Student: The target is a transcriptional regulatory protein, or possibly one domain of it: MTVSKTAEKSSEKPADSAKGRKDAAEAQGQGSTDALQLGELSEQLGYVLKRAQLKVFENFLRCMASLQLTPAQFSVLLLVEKNPGRNQTEIASTLGILRPNFVAMLDNLESRDLCARIRSTNDRRSHILVLTDKGKAVLTRAKKLVATKHEARLNDLLGQANREALIEMLSKIANEF

The starting design is a 74-residue minibinder: DEDEEERRLRRREQAEVEAFEMAQAASRLPPEIAARFRRLALRVLEAIFEDLPEAERLLEELRRLYRRYIRRGR

Predicted starting complex, target first:
């Protein structure tokens, strides 16, 4: 019970009996309400990354709601556009998605006429992935939404130089750690 | 062993993929309902590495909402 005094110093400022935490963002809003202090936790990269991912994905889902695209679906469409004619195994491997789950994702995209699986004439056991005309149009709109409603917000928050540096550092972790 | 670890990884990926697909399927419903789908999907993502049973429980809650609001009876 001793530690509760620390949390109770709620320190602040808000307040009084109605210790509401509704308006505080735990990671960003420290000290504005009766929120818990993070202490050493705020220095843990794994914790901060998890919190950041949740926020980035939340904003992505909002921005892409009109096109009904998830982050993974957007990644598939981008990769297929960049690498036309590649088989689904190559795309799944590059994205780090297990084959059974990737097949289910392709079922979704194909049912929406965004992507098509075409049996290879040279290798009957593989399917070549291509974007349909509708898929290309949806992807063009998706790129604009991501740039103007998602990436622009990250640039406003971080500044362009910091955003670029962050991507480089995260890429280094993803590829070399 | 290897088969069990592969099954757990597949369950984590499936939970995320399905949860986010349901959230986006719900995006054209009234805003408060669409927001509920989105919040539950983010909670699935939050849970899948630390508490897979909780993530799957949340996924089943999403499935119930999906049947109620998007695909009744199936």
């Amino acid at each position: 019970m001793t530690v509760s005094k620390t949390a109770e110093k709620s320190s602040e400022k808000p307040a009084d009996s109605a210790k509401g935490r509704k308006d505080a963002a735990e990671a960003q809003g420290q000290g504005s309400t009766d929120a818990l202090q993070l202490g050493e936790l705020s220095e843990q990269l794994g914790y901060v990354l998890k919190r950041a991912q949740l926020k980035v994905f939340e904003n992505f889902l909002r921005c892409m709601a009109s096109l009904q695209l998830t982050p993974a679906q957007f990644s598939v469409l981008l990769l297929v556009e960049k690498n036309p004619g590649r088989n689904q195994t190559e795309i799944a491997s590059t994205l780090g998605i297990l084959r059974p789950n990737f097949v289910a994702m392709l079922d979704n995209l194909e049912s929406r006429d965004l992507c098509a699986r075409i049996r290879s004439t040279n290798d009957r056991r593989s399917h070549i992935l291509v974007l349909t005309d509708k898929g290309k149009a949806v992807l063009t709109r998706a790129k604009k939404l991501v740039a103007t409603k998602h990436e622009a917000r990250l640039n406003d928050l971080l500044g362009q130089a910091n955003r670029e540096a962050l991507i480089e550092m995260l890429s280094k972790i993803a590829n070399e750690f | 062993d290897e088969d069990e670890e592969e099954r757990r990884l597949r369950r984590r990926e499936q939970a995320e993929v399905e949860a986010f697909e349901m959230a986006q399927a719900a995006s054209r419903l009234p805003p408060e309902i669409a927001a509920r789908f989105r919040r539950l999907a983010l909670r699935v993502l939050e849970a899948i590495f630390e508490d897979l049973p909780e993530a799957e429980r949340l996924l089943e809650e999403l499935r119930r909402l999906y049947r109620r609001y998007i695909r009744r009876g199936r």

Where does it sit on the target?

Tutor: Its two helices cover a site that includes target helix residues K50, L54, F57, L61, P71, N101 and M105, and target loops at Q68 to T70 and G96 to L98. All structures and outcomes here are computed predictions, with no binding measurements behind them. Each candidate carries substitutions in the binder and is compared with the reference, the best design so far.

Student: L9 rests on target L98, while E21 hydrogen-bonds to target Q73 and touches N108. Suppose someone swaps in L9V and E21M. Is that an upgrade for binding?

Tutor: No, a predicted downgrade. M21 lies against target A104, M105 and N108 but loses the Q73 bond, and V9 makes no steady contact. The new packing probably fails to repay those losses.

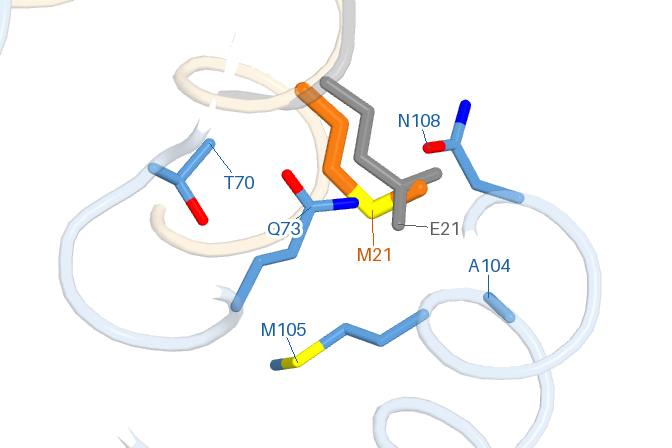
E21M, with the old side chain gray, the new one orange, and target residues including Q73, M105 and N108 blue. Each close-up shows one of several predicted models, with close polar atoms joined by dashes; the discussion ignores those that don't recur across predictions.

Student: E13 hydrogen-bonds to target N101 and the L98 backbone, and Q24 to the target backbone at L61, M64 and L69. Do E13W and Q24Y strengthen, weaken or preserve binding?

Tutor: They weaken it greatly, by this estimate. No reliable pose emerges, so new contacts are unknown. Bulky rings may fit poorly where slimmer polar groups meet backbone.

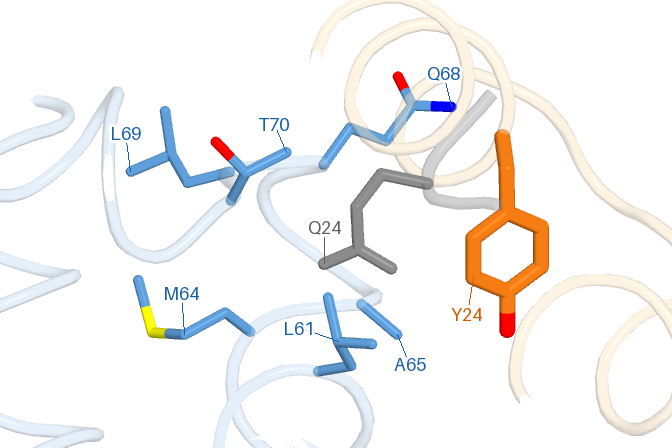
Q24Y laid onto the reference pose, near target L61, M64 and L69.

Student: E13 also touches target I97, and E46 lies against target K50 and L54. Is the E13M, E46N candidate worth synthesizing for tighter binding?

Tutor: No, it is predicted to bind far worse, and its placement is uncertain. Methionine cannot replace the hydrogen bonds of E13, though the shorter N46 may also matter.

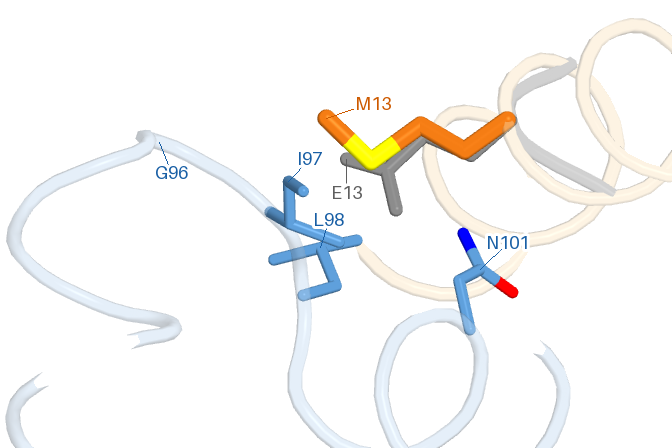
E13M beside target I97, L98 and N101.

Student: E6 has no steady contact, R10 touches target L98 and P100, and R28 meets target Q68 and the S66 backbone. Is binding preserved with E6F, R10L and R28S?

Tutor: No, predicted binding is sharply reduced. Losing the arginines' contacts may contribute, but there is no trustworthy structure to confirm it.

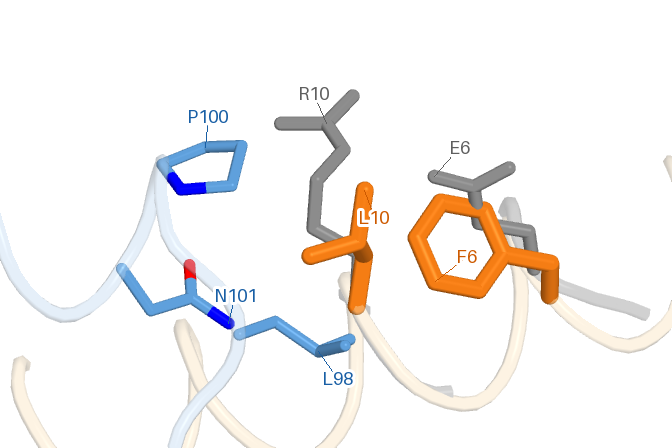
R10L and E6F overlaid on the reference pose, with target L98, P100 and N101.

Student: E16 grazes target F57, A25 grazes target Q68, and L42 sits on target F57 and E58. Do E16Y, A25L and L42F make the association less stable?

Tutor: Yes, much less stable in the model, with no clear docking. All three side chains grow, so crowding is plausible.

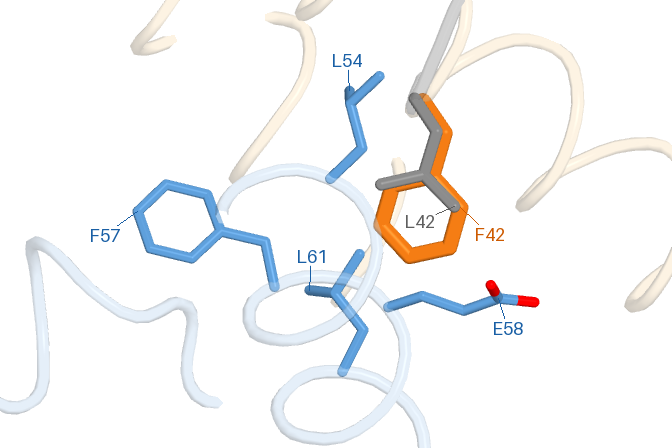
L42F laid onto the reference pose, near target L54, F57 and E58.

Student: E13 bonds to target L98 and N101, and F20 nestles among target F57, L61, T70 and P71. If E13Q and F20M are made, does binding suffer?

Tutor: No, predicted binding actually improves, and this becomes the reference. Q13 keeps those bonds and adds one to the target G96 backbone, probably because its amide can donate a hydrogen bond where glutamate cannot. Flexible M20 touches the same four residues as F20. Either substitution could supply the gain.

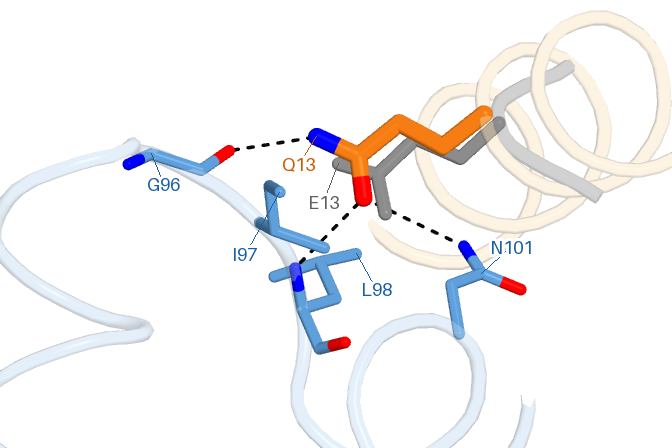
E13Q with target G96, L98 and N101.

Student: M20 now occupies that patch, Q24 bonds to the target backbone, and the A25 backbone bonds to target Q68. Would swapping in M20Y, Q24I and A25L be an upgrade?

Tutor: No, a large predicted downgrade, without a dependable pose. One likely cost is that isoleucine has no amide to continue the side-chain bonds of Q24.

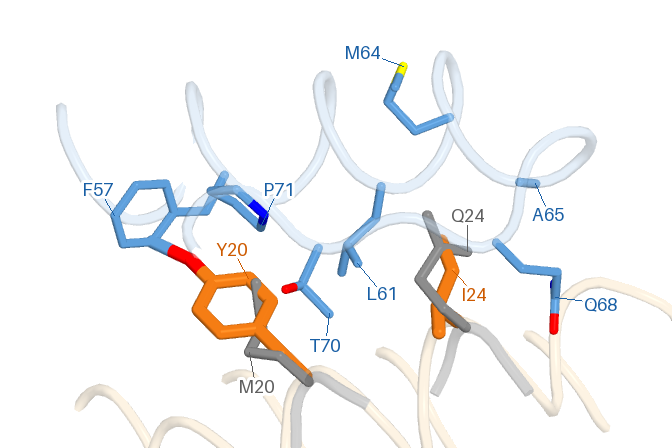
Q24I and M20Y among target F57, L61, Q68 and P71.

Student: Q13 bonds to target G96, L98 and N101, E21 to target Q73 and N108, and E46 forms a salt bridge with target R51. What is your estimate for Q13E, E21D and E46K?

Tutor: Binding weakens greatly, by this estimate, and the geometry is unresolved. Plausibly, E13 loses a donor, D21 falls short, and K46 repels target K50 and R51.

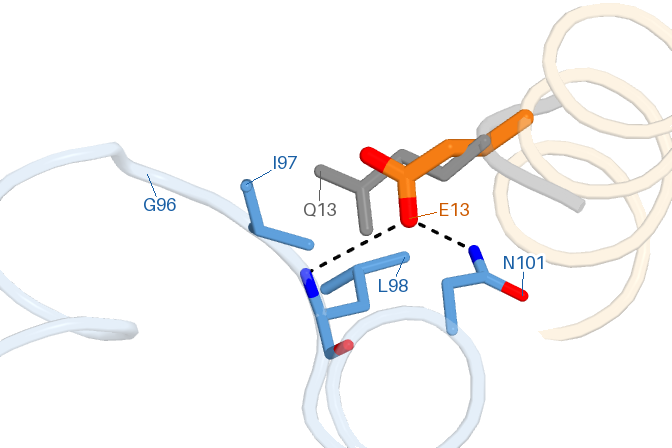
Q13E beside target G96, L98 and N101.

Student: R10 touches target L98 and P100, M20 the patch around target F57, and L42 target E58. Is a candidate with R10S, M20N and L42F worth making?

Tutor: No, expect far worse binding, with no convincing placement. Short, polar asparagine probably suits that largely hydrophobic patch poorly, although its effect is not isolated.

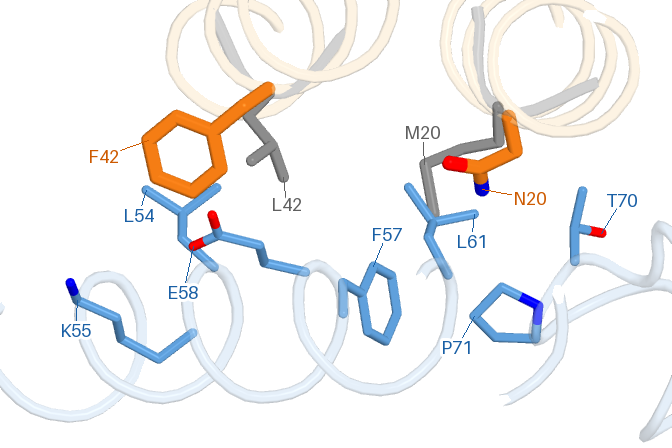
M20N and L42F overlaid on the reference pose, with target F57, E58, L61 and P71.

Student: E16 only brushes target F57, and L42 leans on target E58. Does binding survive E16M and L42Q?

Tutor: No, it drops steeply in the prediction, which settles on no pose. These sparse contacts do not explain so large a loss.

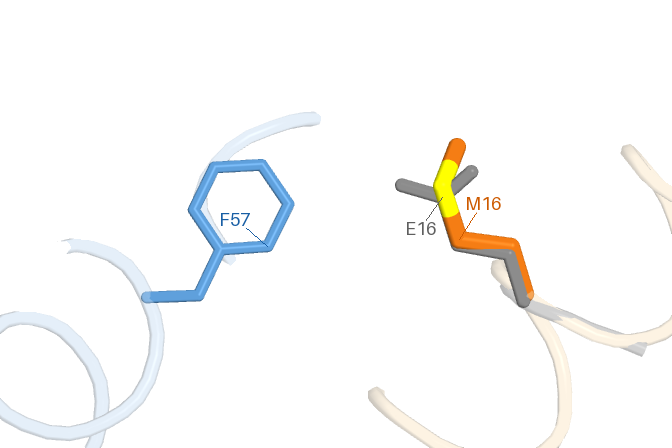
E16M laid onto the reference pose, beside target F57.

Student: R10 touches target L98, E21 bonds to target Q73 and N108, and R38 lies on target L61 and the like-charged R62. Do R10A, E21V and R38Y destabilize the association?

Tutor: Yes, the modelled association is far less stable and its arrangement unclear. Lost packing and hydrogen bonds may outweigh any relief from repulsion.

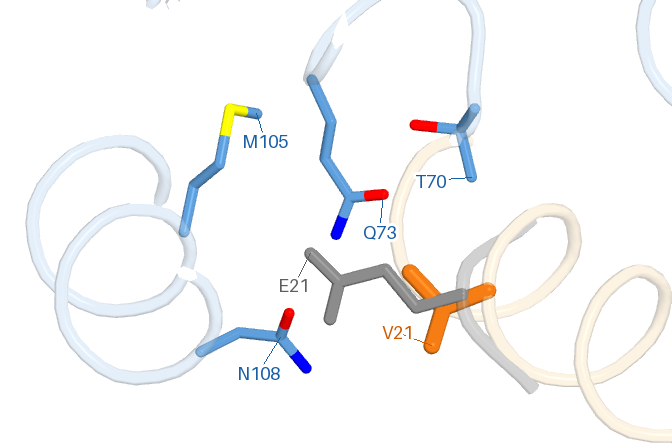
E21V near target Q73, M105 and N108.

Student: Q13 holds the target loop at G96 and L98, and R38 sits by target R62. Would binding suffer with Q13I and R38D?

Tutor: Yes, predicted binding suffers badly, leaving no credible pose. Aspartate might complement target R62, but it offers less packing, and isoleucine cannot form glutamine's side-chain bonds.

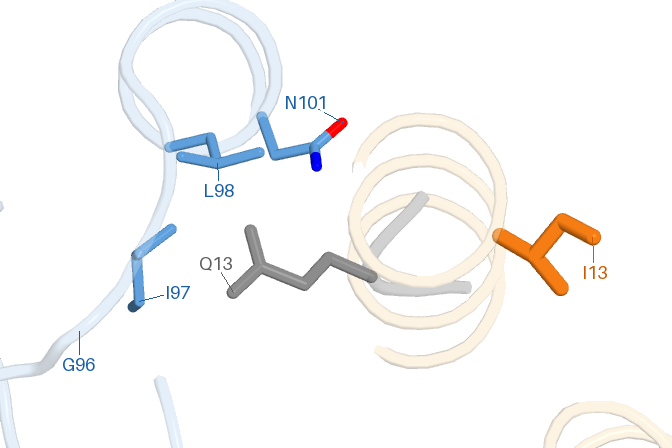
Q13I overlaid on the reference pose, with target G96, L98 and N101.

Student: R28 bonds to target Q68, and L45 rests on target L54 and F57. Suppose R28I and L45F go in. Is that an upgrade?

Tutor: No, a major downgrade in the model, which cannot place the binder reliably. Phenylalanine may be too bulky here, or the lost Q68 bond may matter.

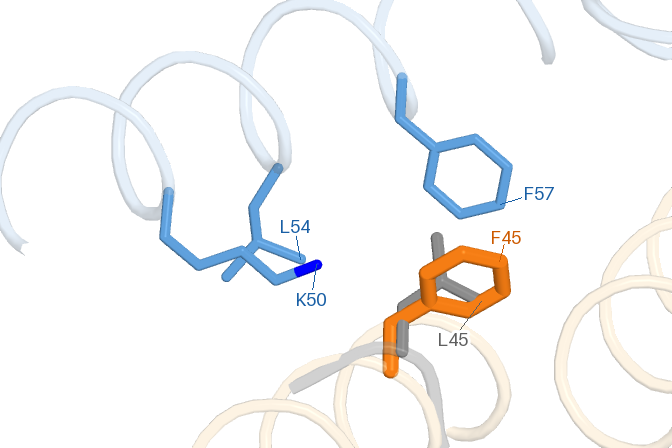
L45F beside target K50, L54 and F57.

Student: With E21 bonding to target Q73 and N108, and L45 covering target L54 and F57, do E21Q and L45K strengthen, weaken or preserve binding?

Tutor: They weaken it severely, by this estimate. The contacts are uncertain, but putting lysine's charge against hydrophobic residues is a likely penalty.

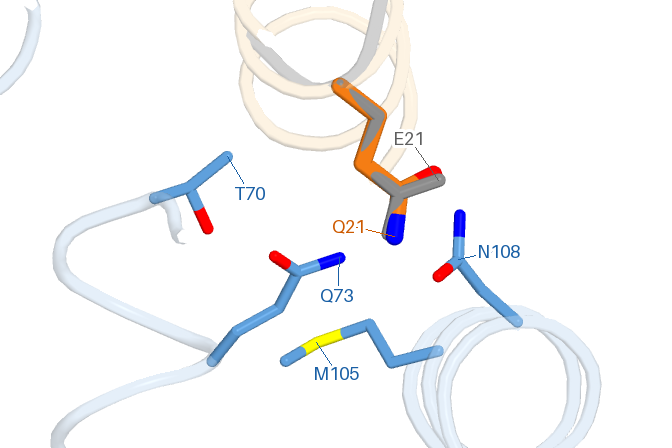
E21Q laid onto the reference pose, near target Q73 and N108.

Student: Q14 skims target N101, E21 bonds to target Q73 and N108, and E50 forms a salt bridge with target K50. Is the Q14P, E21L, E50D candidate worth synthesizing?

Tutor: No, its computed binding is far worse, with no well-defined complex. Proline probably disrupts the binder's first helix, and leucine cannot keep the E21 hydrogen bonds.

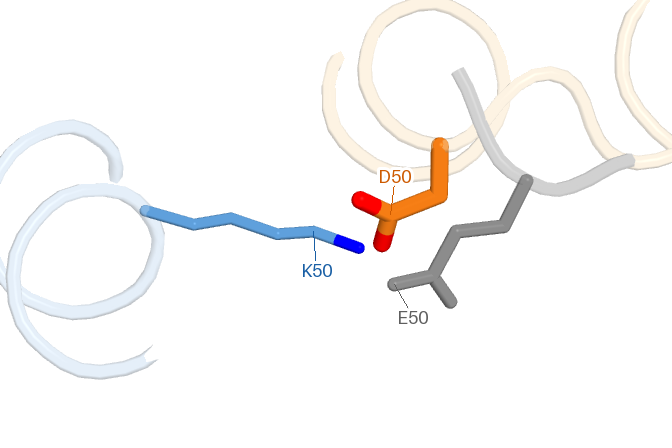
E50D overlaid on the reference pose, beside target K50.

Student: R10 touches target L98 and P100, F49 has no lasting target contact, and E50 pairs with target K50. Is binding preserved with R10I, F49A and E50Y?

Tutor: Preserved and improved, the model predicts, so all three enter the reference. I10 keeps the contact with target L98 and a backbone hydrogen bond to target N101. Neither A49 nor Y50 steadily touches the target. The L45 backbone gains a bond to target K50, while Q24 and S27 each lose one. Isoleucine may suit the hydrophobic L98, but the contacts do not clearly explain the gain.

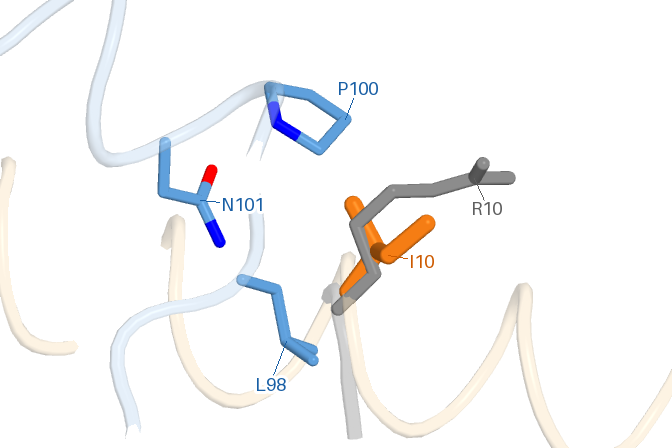
R10I with target L98, P100 and N101.

Student: V17 rests on target M105, Q24 bonds to the target backbone at L61 and L69, and Y50 has no steady partner. Do V17I, Q24M and Y50E make the association less stable?

Tutor: Yes, far less stable by prediction, and the pose is doubtful. Losing the Q24 amide is again a plausible cause, though the larger I17 could contribute.

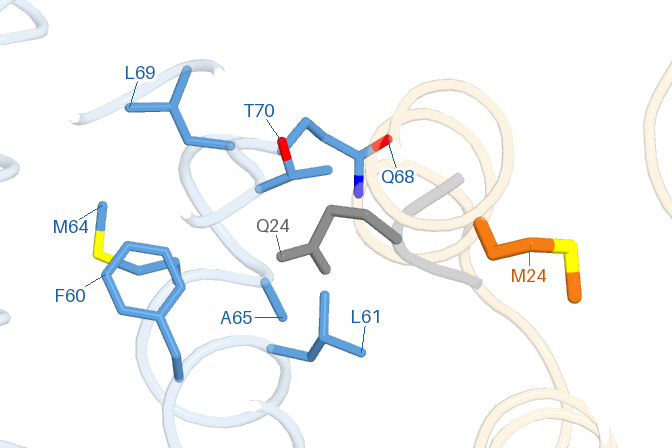
Q24M laid onto the reference pose, among target L61, Q68 and L69.

Student: D1 and Y50 lack steady contacts, while R28 touches target Q68 and bonds to the target S66 backbone. If D1S, R28L and Y50E are made, does binding suffer?

Tutor: No, it is expected to improve, and this becomes the reference. L28 settles against target A65, S1 has no steady contact, and E50 just brushes target K50. The nonpolar leucine and alanine pairing may help, but the credit cannot be separated.

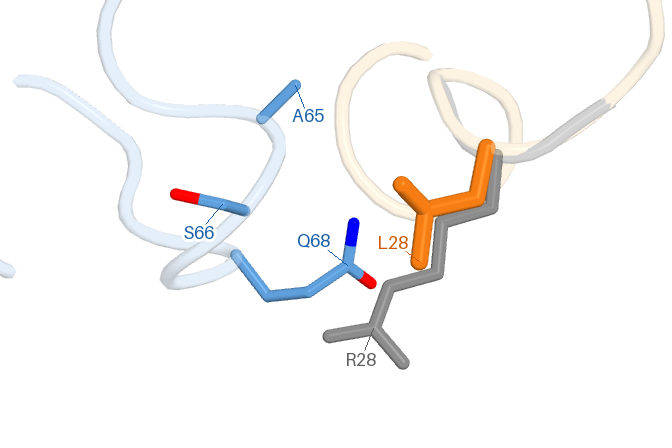
R28L near target A65, S66 and Q68.

Student: Which design is best overall?

Tutor: That last candidate, with this sequence: SEDEEERRLIRRQQAEVEAMEMAQAASLLPPEIAARFRRLALRVLEAIAEDLPEAERLLEELRRLYRRYIRRGR

It carries D1S, R10I, E13Q, F20M, R28L and F49A, with position 50 back to glutamate. It is predicted to bind far better than the start, and its interface is modelled with confidence.

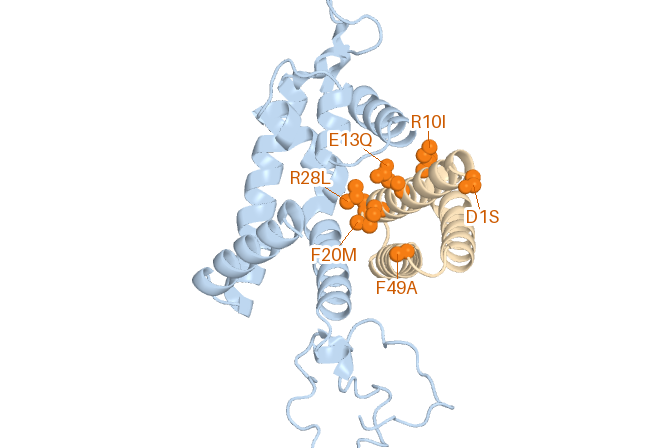
The whole final complex, with the target pale blue, the binder pale orange, and side chains that differ from the start as orange spheres.

Student: So what does this target want from a binder?

Tutor: The predictions favor a first helix with a hydrophobic center flanked by glutamines that bond to the target's backbone. M20 covers target F57, L61, T70 and P71, and V17 meets target M105. Q13 bonds to target G96, L98 and N101, Q24 to target L61 and L69, and E21 to target Q73. At the ends, aliphatic I10 and L28 suit target L98 and A65. On the second helix, L42 and L45 cover target L54, F57 and E58, with R38 against target L61 and R62, and E46 beside target K50.

The predictions disfavor candidates with nonpolar or aromatic residues at binder positions 13 or 24, asparagine or tyrosine at 20, proline within the first helix, or replacements for E21, R38, L42, L45 or E46. Every candidate combines substitutions, so each preference for a single position remains an inference.